Designing a nanobody against a bacterial four helix bundle protein

The target is a bacterial four helix bundle protein: MNFEHLDVWKRSVKLSCEIYKSTANLKDYGFRDQLTRSALSVPSNIAEGVCRESFKEKSRFIDIARASLGEARTQIYIGDEIGYLPKGISQVWVLETKELAAMLTSLKNRFDSA

The starting binder is a nanobody: EVQLVESGGGLVQPGGSLRLSCAASGRDIDDLVMAWYRQAPGKGRELVAGITFGDFTLYADSVKGRFTISRDNAKNTLYLQMNSLRPEDTAVYYCAAVEGFEPGGSFGDPDDYDYWGQGTLVTVSS

The predicted pose of the binder on its target:
């Protein structure tokens, strides 16, 4: 399975890129770096999981990617609350992280059943 | 520098459809956050739909399920497909764009957009 063909990977890459672009001017570098790192970790861990040999290892890295989505979603909620993130766009990001988490759950179940 | 030109407005019966186009020049639209706004007579401008760099979209509640925002990067054109049109959709429709919102910016604030088209009139009446 080539991770470049997975919709969950493609969409997580797009989300990460958009978060980078949308926070480029944010002056709180600590917050910016935490959010962009959390979002970047999602497609990174999907790719690493797919590249592992055993299905147990594949499943473990997919679980880590799901955890990174939870971390990013939390930071998006906080960023919205404190006025760091564009209103309306942050709501769309939250919805995307939830959909990506559901997709990763499905992928993890496939690996667990293999 | 960035120029936006709307087209596709006109007279349509209730329940009909129109597709609006916004041709951009001076910048690739995949580098822009873009939106459609409308202004009915005697009212302020209101957000209709927005689209982000990554094609994430949002819609005003009044148009959800009826209107679709999209873009064609090869033609450098933003679209608004309007279905099931109602008389209350009658307005001048504007294309708006910005290179990126500042922190706290939103699709719903006209002051957050740097570039505006001249508008295209949509009239929905029998």
């Amino acid at each position: 399975m080539n991770f470049e063909h997975l919709d969950v990977w493609k969409r997580s890459v797009k989300l990460s890129c958009e978060i980078y672009k949308s926070t480029a001017n944010l002056k709180d570098y600590g917050f910016r770096d935490q959010l962009t790192r959390s979002a970047l970790s999602v497609p990174s861990n999907i790719a690493e999981g797919v590249c592992r040999e055993s299905f147990k290892e594949k499943s473990r890295f997919i679980d880590i990617a799901r955890a990174s989505l939870g971390e990013a979603r939390t930071q998006i909620y906080i960023g919205d609350e404190i006025g760091y993130l564009p209103k309306g766009i942050s709501q769309v990001w939250v919805l995307e992280t939830k959909e990506l988490a559901a997709m990763l759950t499905s992928l993890k179940n496939r690996f667990d059943s293999a | 520098e960035v120029q936006l030109v709307e087209s596709g407005g006109g007279l349509v019966q209730p329940g009909g459809s129109l597709r609006l186009s916004c041709a951009a020049s001076g910048r690739d639209i995949d580098d822009l956050v873009m939106a459609w706004y409308r202004q009915a007579p005697g009212k302020g401008r209101e957000l209709v739909a927005g689209i982000t760099f990554g094609d994430f979209t949002l819609y005003a509640d009044s148009v959800k399920g009826r209107f679709t925002i999209s873009r064609d990067n090869a033609k450098n054109t933003l679209y608004l497909q309007m279905n099931s049109l109602r008389p209350e959709d009658t307005a001048v429709y504007y294309c708006a764009a910005v290179e990126g919102f500042e922190p706290g910016g939103s699709f719903g604030d006209p002051d957050d957009y740097d570039y505006w088209g001249q508008g295209t009139l949509v009239t929905v009446s029998s």

Numbering runs sequentially along each chain, not by an antibody scheme. Every structure and outcome here is computed rather than measured.

The site combines target helices with neighbouring loops. The binder's CDR2 loop meets helical target residues including Leu15, Glu18, Lys21 and Val92, while its CDR3 loop lies along target Leu26 and the stretch from Gly83 to Ile89. Each mutant is made from, and compared with, the best so far: the working design.

Binder Ser106, in CDR3, rests against target Lys87. Does Ser106Asp tighten or loosen the modelled complex? It tightens it, and the mutation is kept. Aspartate touches the same lysine and plausibly complements its positive charge, although no salt bridge appears.

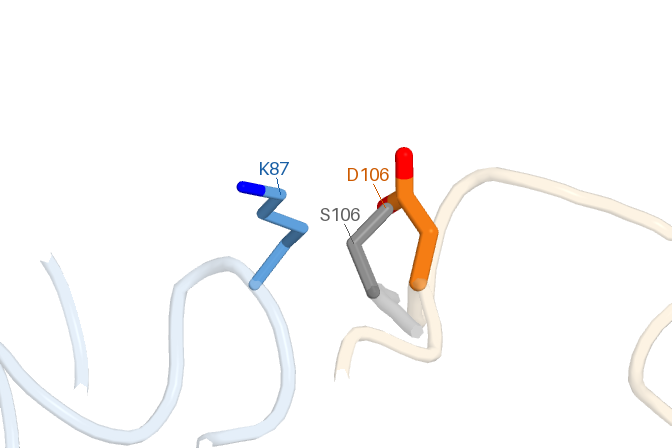
Ser106Asp beside target Lys87, with the old side chain gray, the new one orange and target residues blue. The close-ups each come from a single predicted structure, whose polar contacts are dashed; the text counts only contacts that most of the models share.

Binder Phe56, in CDR2, lies against target Leu15, Glu18, Val92 and Glu96. True or false: Phe56Lys costs predicted binding? True, a great deal, so phenylalanine stays. The mutant finds no reliable placement. Nearby glutamates apparently cannot compensate lysine for the lost nonpolar ring.

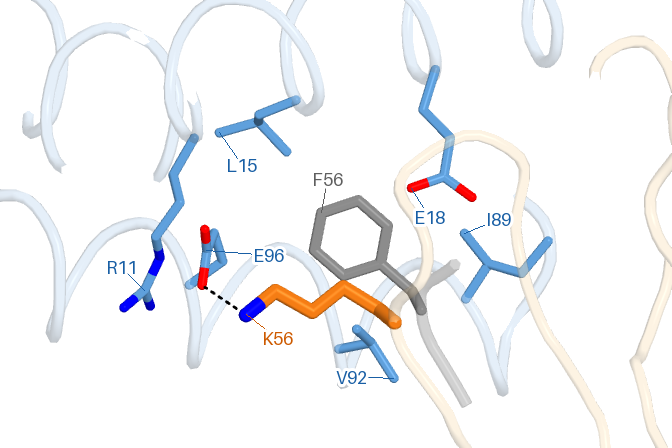
Phe56Lys with target Leu15, Glu18, Val92 and Glu96.

Binder Phe53, in CDR2, touches target Lys21 and hydrogen bonds through its backbone to target Glu18; binder Tyr113, in CDR3, makes no lasting contact. What happens with Phe53Tyr plus Tyr113Trp? Predicted binding improves, and both join the working design. Tyr53 keeps the lysine contact but loses the bond, and Trp113 still has no steady partner. These contacts do not explain the gain, and neither mutation can be credited alone.

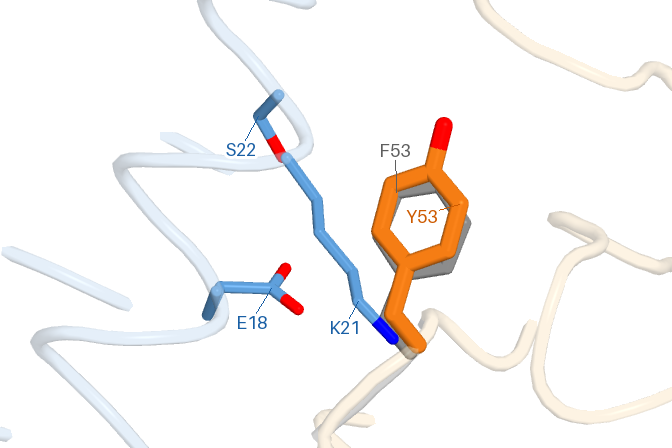
Phe53Tyr with target Glu18, Lys21 and Ser22.

Binder Tyr53 now meets target Lys21, while Phe56 covers the target patch around Leu15 and Val92. Would Tyr53Thr with Phe56Trp give us a better binder? No, a far worse one is predicted, and we keep neither. Tryptophan adds contacts with target Lys14, Ile89 and Trp93, but threonine scarcely reaches Lys21. Backbone hydrogen bonds from binder Gly54 to target Glu18 and binder Phe101 to target Asn25 disappear, suggesting that the pair unsettles both loops.

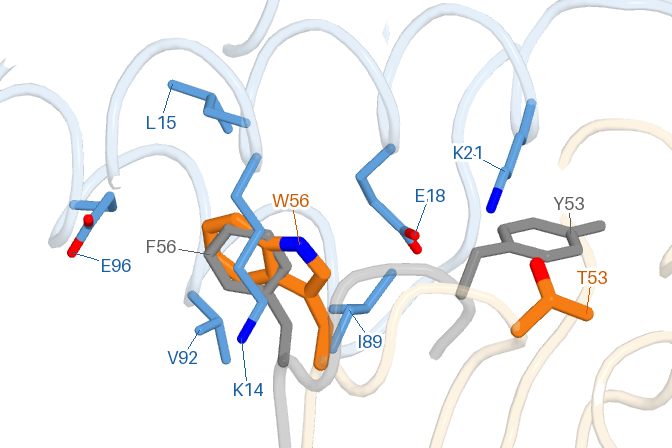
Tyr53Thr and Phe56Trp with target Leu15, Glu18, Lys21 and Val92.

Binder Gly105, in CDR3, shares a backbone hydrogen bond with target Lys87. Should we prioritize Gly105Met? Yes, predicted binding rises, and it is carried forward. The bond persists, while binder Phe56 gains target Lys14 and Trp93, and binder Leu58 gains target Gly88. Methionine adds no contact itself, so it may help by changing how the binder sits.

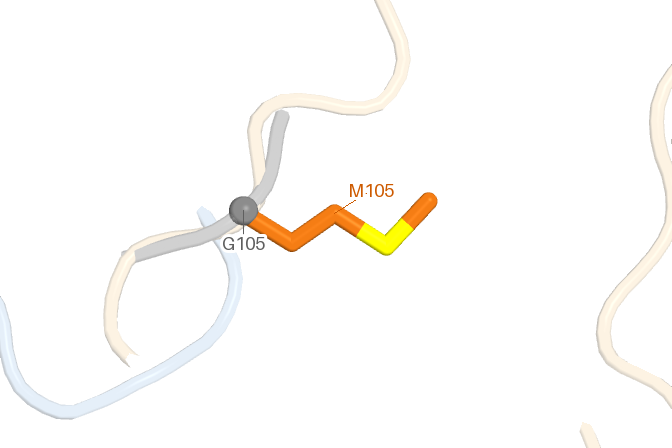
Gly105Met, with no target residue close enough to draw.

Binder Asp106 sits against target Lys87. How does Asp106Ile affect recognition of the target? Predicted recognition suffers, so aspartate remains. Isoleucine still touches the lysine, and new hydrogen bonds even link binder Glu102 to target Asn25 and binder Phe107 to target Lys87. Losing the negative charge probably outweighs them, consistent with aspartate also beating serine.

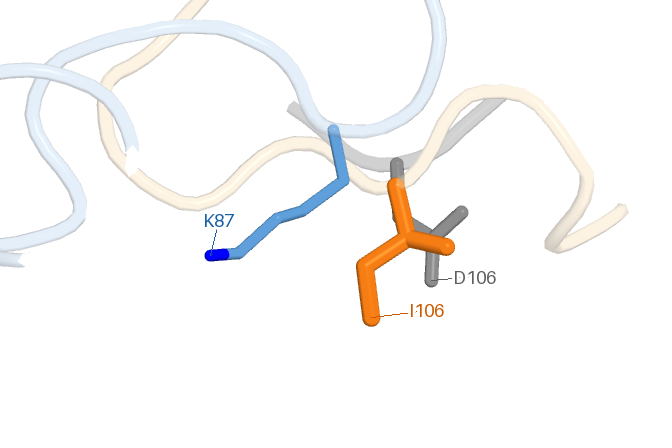
Asp106Ile with target Lys87.

Binder Leu58, in CDR2, contacts target Gly88 and Ile89. Does Leu58Phe tighten or loosen the computed complex? It loosens it, and is dropped. The ring retains only Ile89, and binder Phe56 loses target Trp93, although binder Phe107 gains target Pro86 and Lys87. The bulkier side chain may disturb how CDR2 settles.

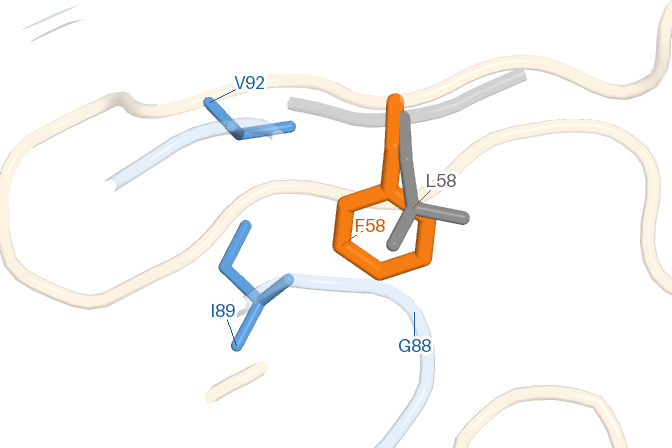
Leu58Phe with target Gly88, Ile89 and Val92.

Binder Thr52, in CDR2, hydrogen bonds to target Glu18 and nestles against it and target Ile89. True or false: Thr52Lys sacrifices predicted binding? True, and heavily, so threonine stays. No dependable bound arrangement emerges. Lysine's charge should suit a glutamate, but its long side chain probably cannot fit here.

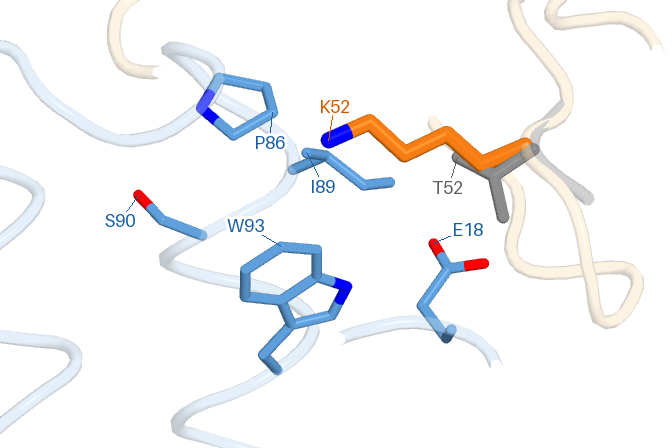
Thr52Lys, laid onto the working design's pose, with target Glu18, Ile89 and Trp93.

Binder Thr57, in CDR2, only grazes target Ile89 and Val92; binder Gly104, in CDR3, bonds backbone to backbone with target Gly83. What happens if we choose Thr57Ile and Gly104Trp? Predicted binding gets much weaker, and both are discarded. Ile57 remains marginal, and Trp104 loses the hydrogen bond. Binder Pro103 gains a backbone bond to target Leu85, but binder Leu58 leaves target Ile89 and binder Phe101 loses its bond to target Asn25. Tryptophan may displace CDR3, though the pair cannot establish that.

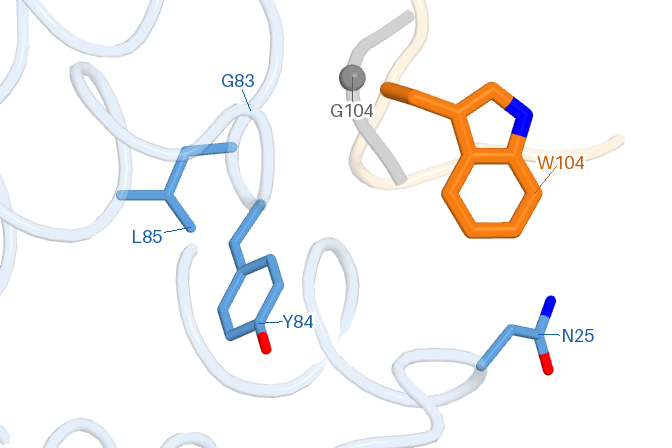
Gly104Trp with target Asn25, Gly83, Tyr84 and Leu85.

Binder Phe56 now touches target Lys14, Leu15, Glu18, Ile89, Val92, Trp93 and Glu96. Would ordering Phe56Asp get us a better binder? No, the prediction is far worse, and we pass it over. The model cannot place it with confidence. Aspartate likely leaves the nonpolar surface uncovered while repelling the glutamates.

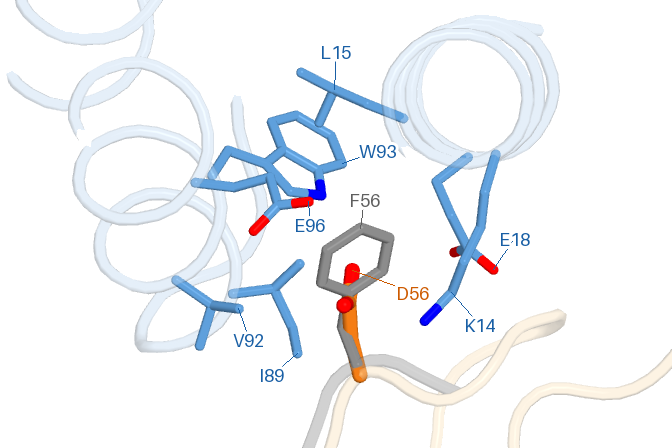
Phe56Asp with target Leu15, Glu18, Trp93 and Glu96.

With binder Phe56 still in that patch, does Phe56Asn deserve priority? No, expected binding falls steeply, and the working design stands. Again the bound position is uncertain. Asparagine is neutral, so unsuitable charge cannot be the whole story; lost hydrophobic packing is the likelier common cause.

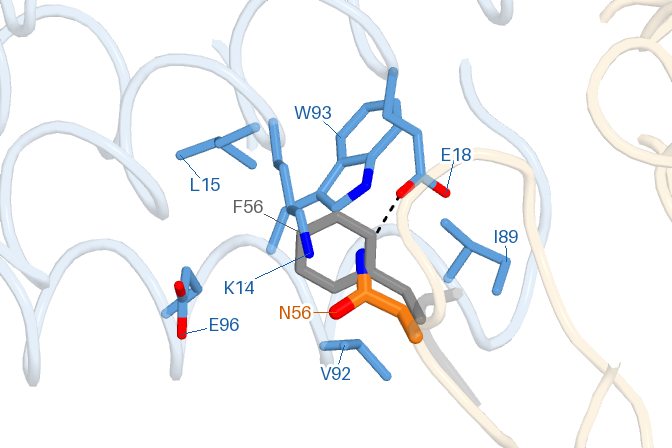
Phe56Asn with target Leu15, Ile89, Val92 and Trp93.

Binder Thr52 and Gly104 hydrogen bond to target Glu18 and Gly83, respectively. What does Thr52Leu with Gly104Thr do to recognition? Modelled recognition suffers badly, and neither is kept. No convincing complex forms in the model. Leucine lacks the bonding hydroxyl, and threonine may restrict a backbone that needs glycine's freedom, but their effects cannot be separated.

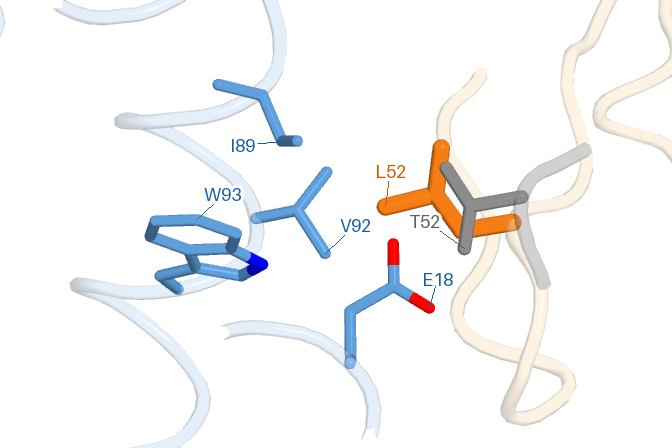
Thr52Leu with target Glu18, Ile89, Val92 and Trp93.

Consider binder Gly104 alone, with its backbone bond to target Gly83. Does Gly104Phe tighten or loosen the modelled complex? It loosens it greatly, so glycine stays. Phenylalanine leans on Gly83 without the hydrogen bond, and binder Phe101 loses its bond to target Asn25. This single mutation suggests that the loop needs glycine's size or flexibility, which also fits the tryptophan and threonine mutants.

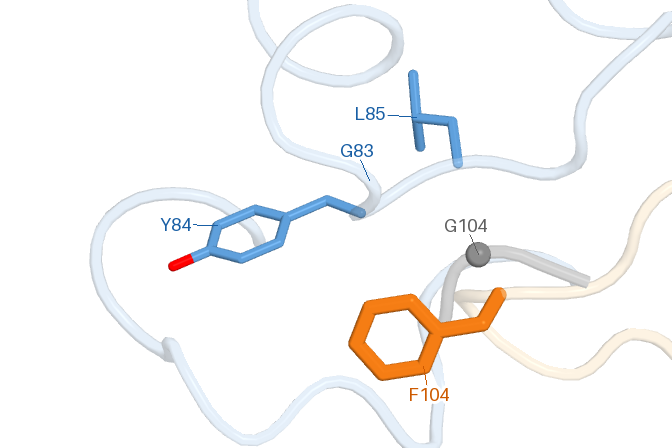
Gly104Phe with target Gly83, Tyr84 and Leu85.

Binder Phe56 counts target Glu18 and Glu96 among its neighbours. True or false: Phe56Arg gives up predicted binding? True, by a wide margin, and it is set aside. Arginine forms salt bridges with both glutamates but loses target Lys14, Leu15, Ile89 and Trp93, while binder Thr52 loses Glu18. Charge pairing seems a poor trade for the ring's packing and threonine's hydrogen bond.

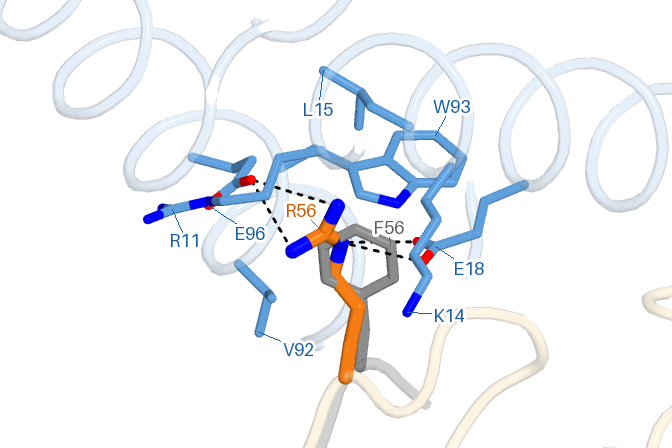
Phe56Arg with target Leu15, Glu18, Val92 and Glu96.

Binder Thr52 and Phe56 both touch target Glu18 and Ile89. What happens with Thr52Tyr plus Phe56Trp? Computed binding becomes far weaker, leaving the working design unchanged. The mutant has no trustworthy placement. Two enlarged side chains may crowd the same surface, though either could be responsible.

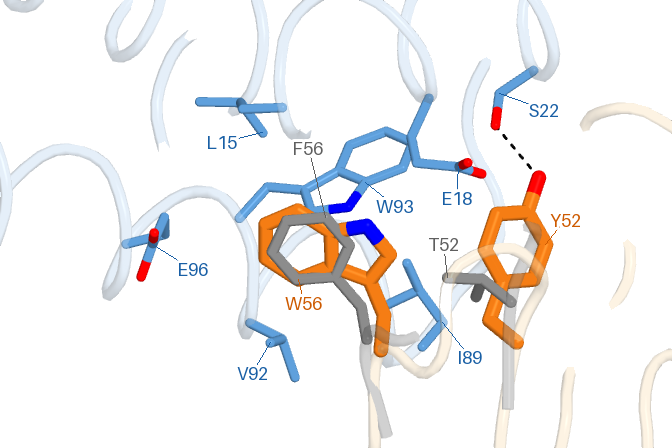
Thr52Tyr and Phe56Trp with target Leu15, Glu18, Ile89 and Trp93.

Binder Thr52 bonds to target Glu18, beside the patch covered by binder Phe56. Would Thr52Asn with Phe56Met make a better binder? No, a much worse one is predicted, and neither is adopted. Asparagine keeps the bond and adds another to target Ser22, while methionine misses target Lys14, Ile89 and Trp93. Reduced packing may outweigh the extra bond, but neither mutation is tested alone.

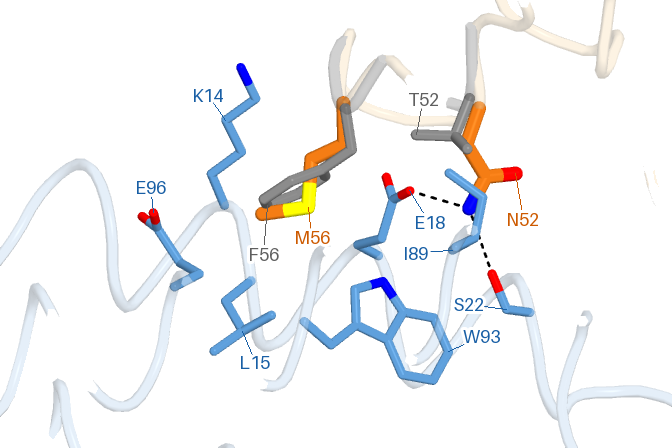
Thr52Asn and Phe56Met with target Leu15, Glu18, Ser22 and Ile89.

The best design overall carries Phe53Tyr, Gly105Met, Ser106Asp and Tyr113Trp: EVQLVESGGGLVQPGGSLRLSCAASGRDIDDLVMAWYRQAPGKGRELVAGITYGDFTLYADSVKGRFTISRDNAKNTLYLQMNSLRPEDTAVYYCAAVEGFEPGMDFGDPDDWDYWGQGTLVTVSS

It is predicted to bind far better than the starting nanobody, with moderate confidence in the modelled interface.

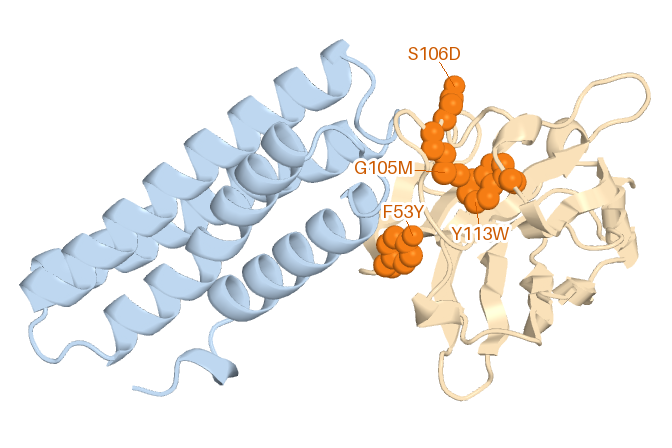
The whole final complex, target pale blue and binder pale orange, with side chains that differ from the start as orange spheres.

So what does this target want? In CDR2, the predictions favor phenylalanine at binder position 56, spread across target Leu15, Ile89, Val92 and Trp93, and a small, hydrogen-bonding threonine at 52, facing target Glu18. They prefer leucine to phenylalanine at 58. In CDR3, they favor glycine at 104 for the backbone bond to target Gly83, methionine over glycine at 105, and aspartate at 106 beside target Lys87. Binder Tyr53 and Trp113 are supported only as a pair. The predictions argue against charged or small polar residues at 56, against bulk at 52 or 104, and against trading the existing packing and backbone hydrogen bonds for new contacts.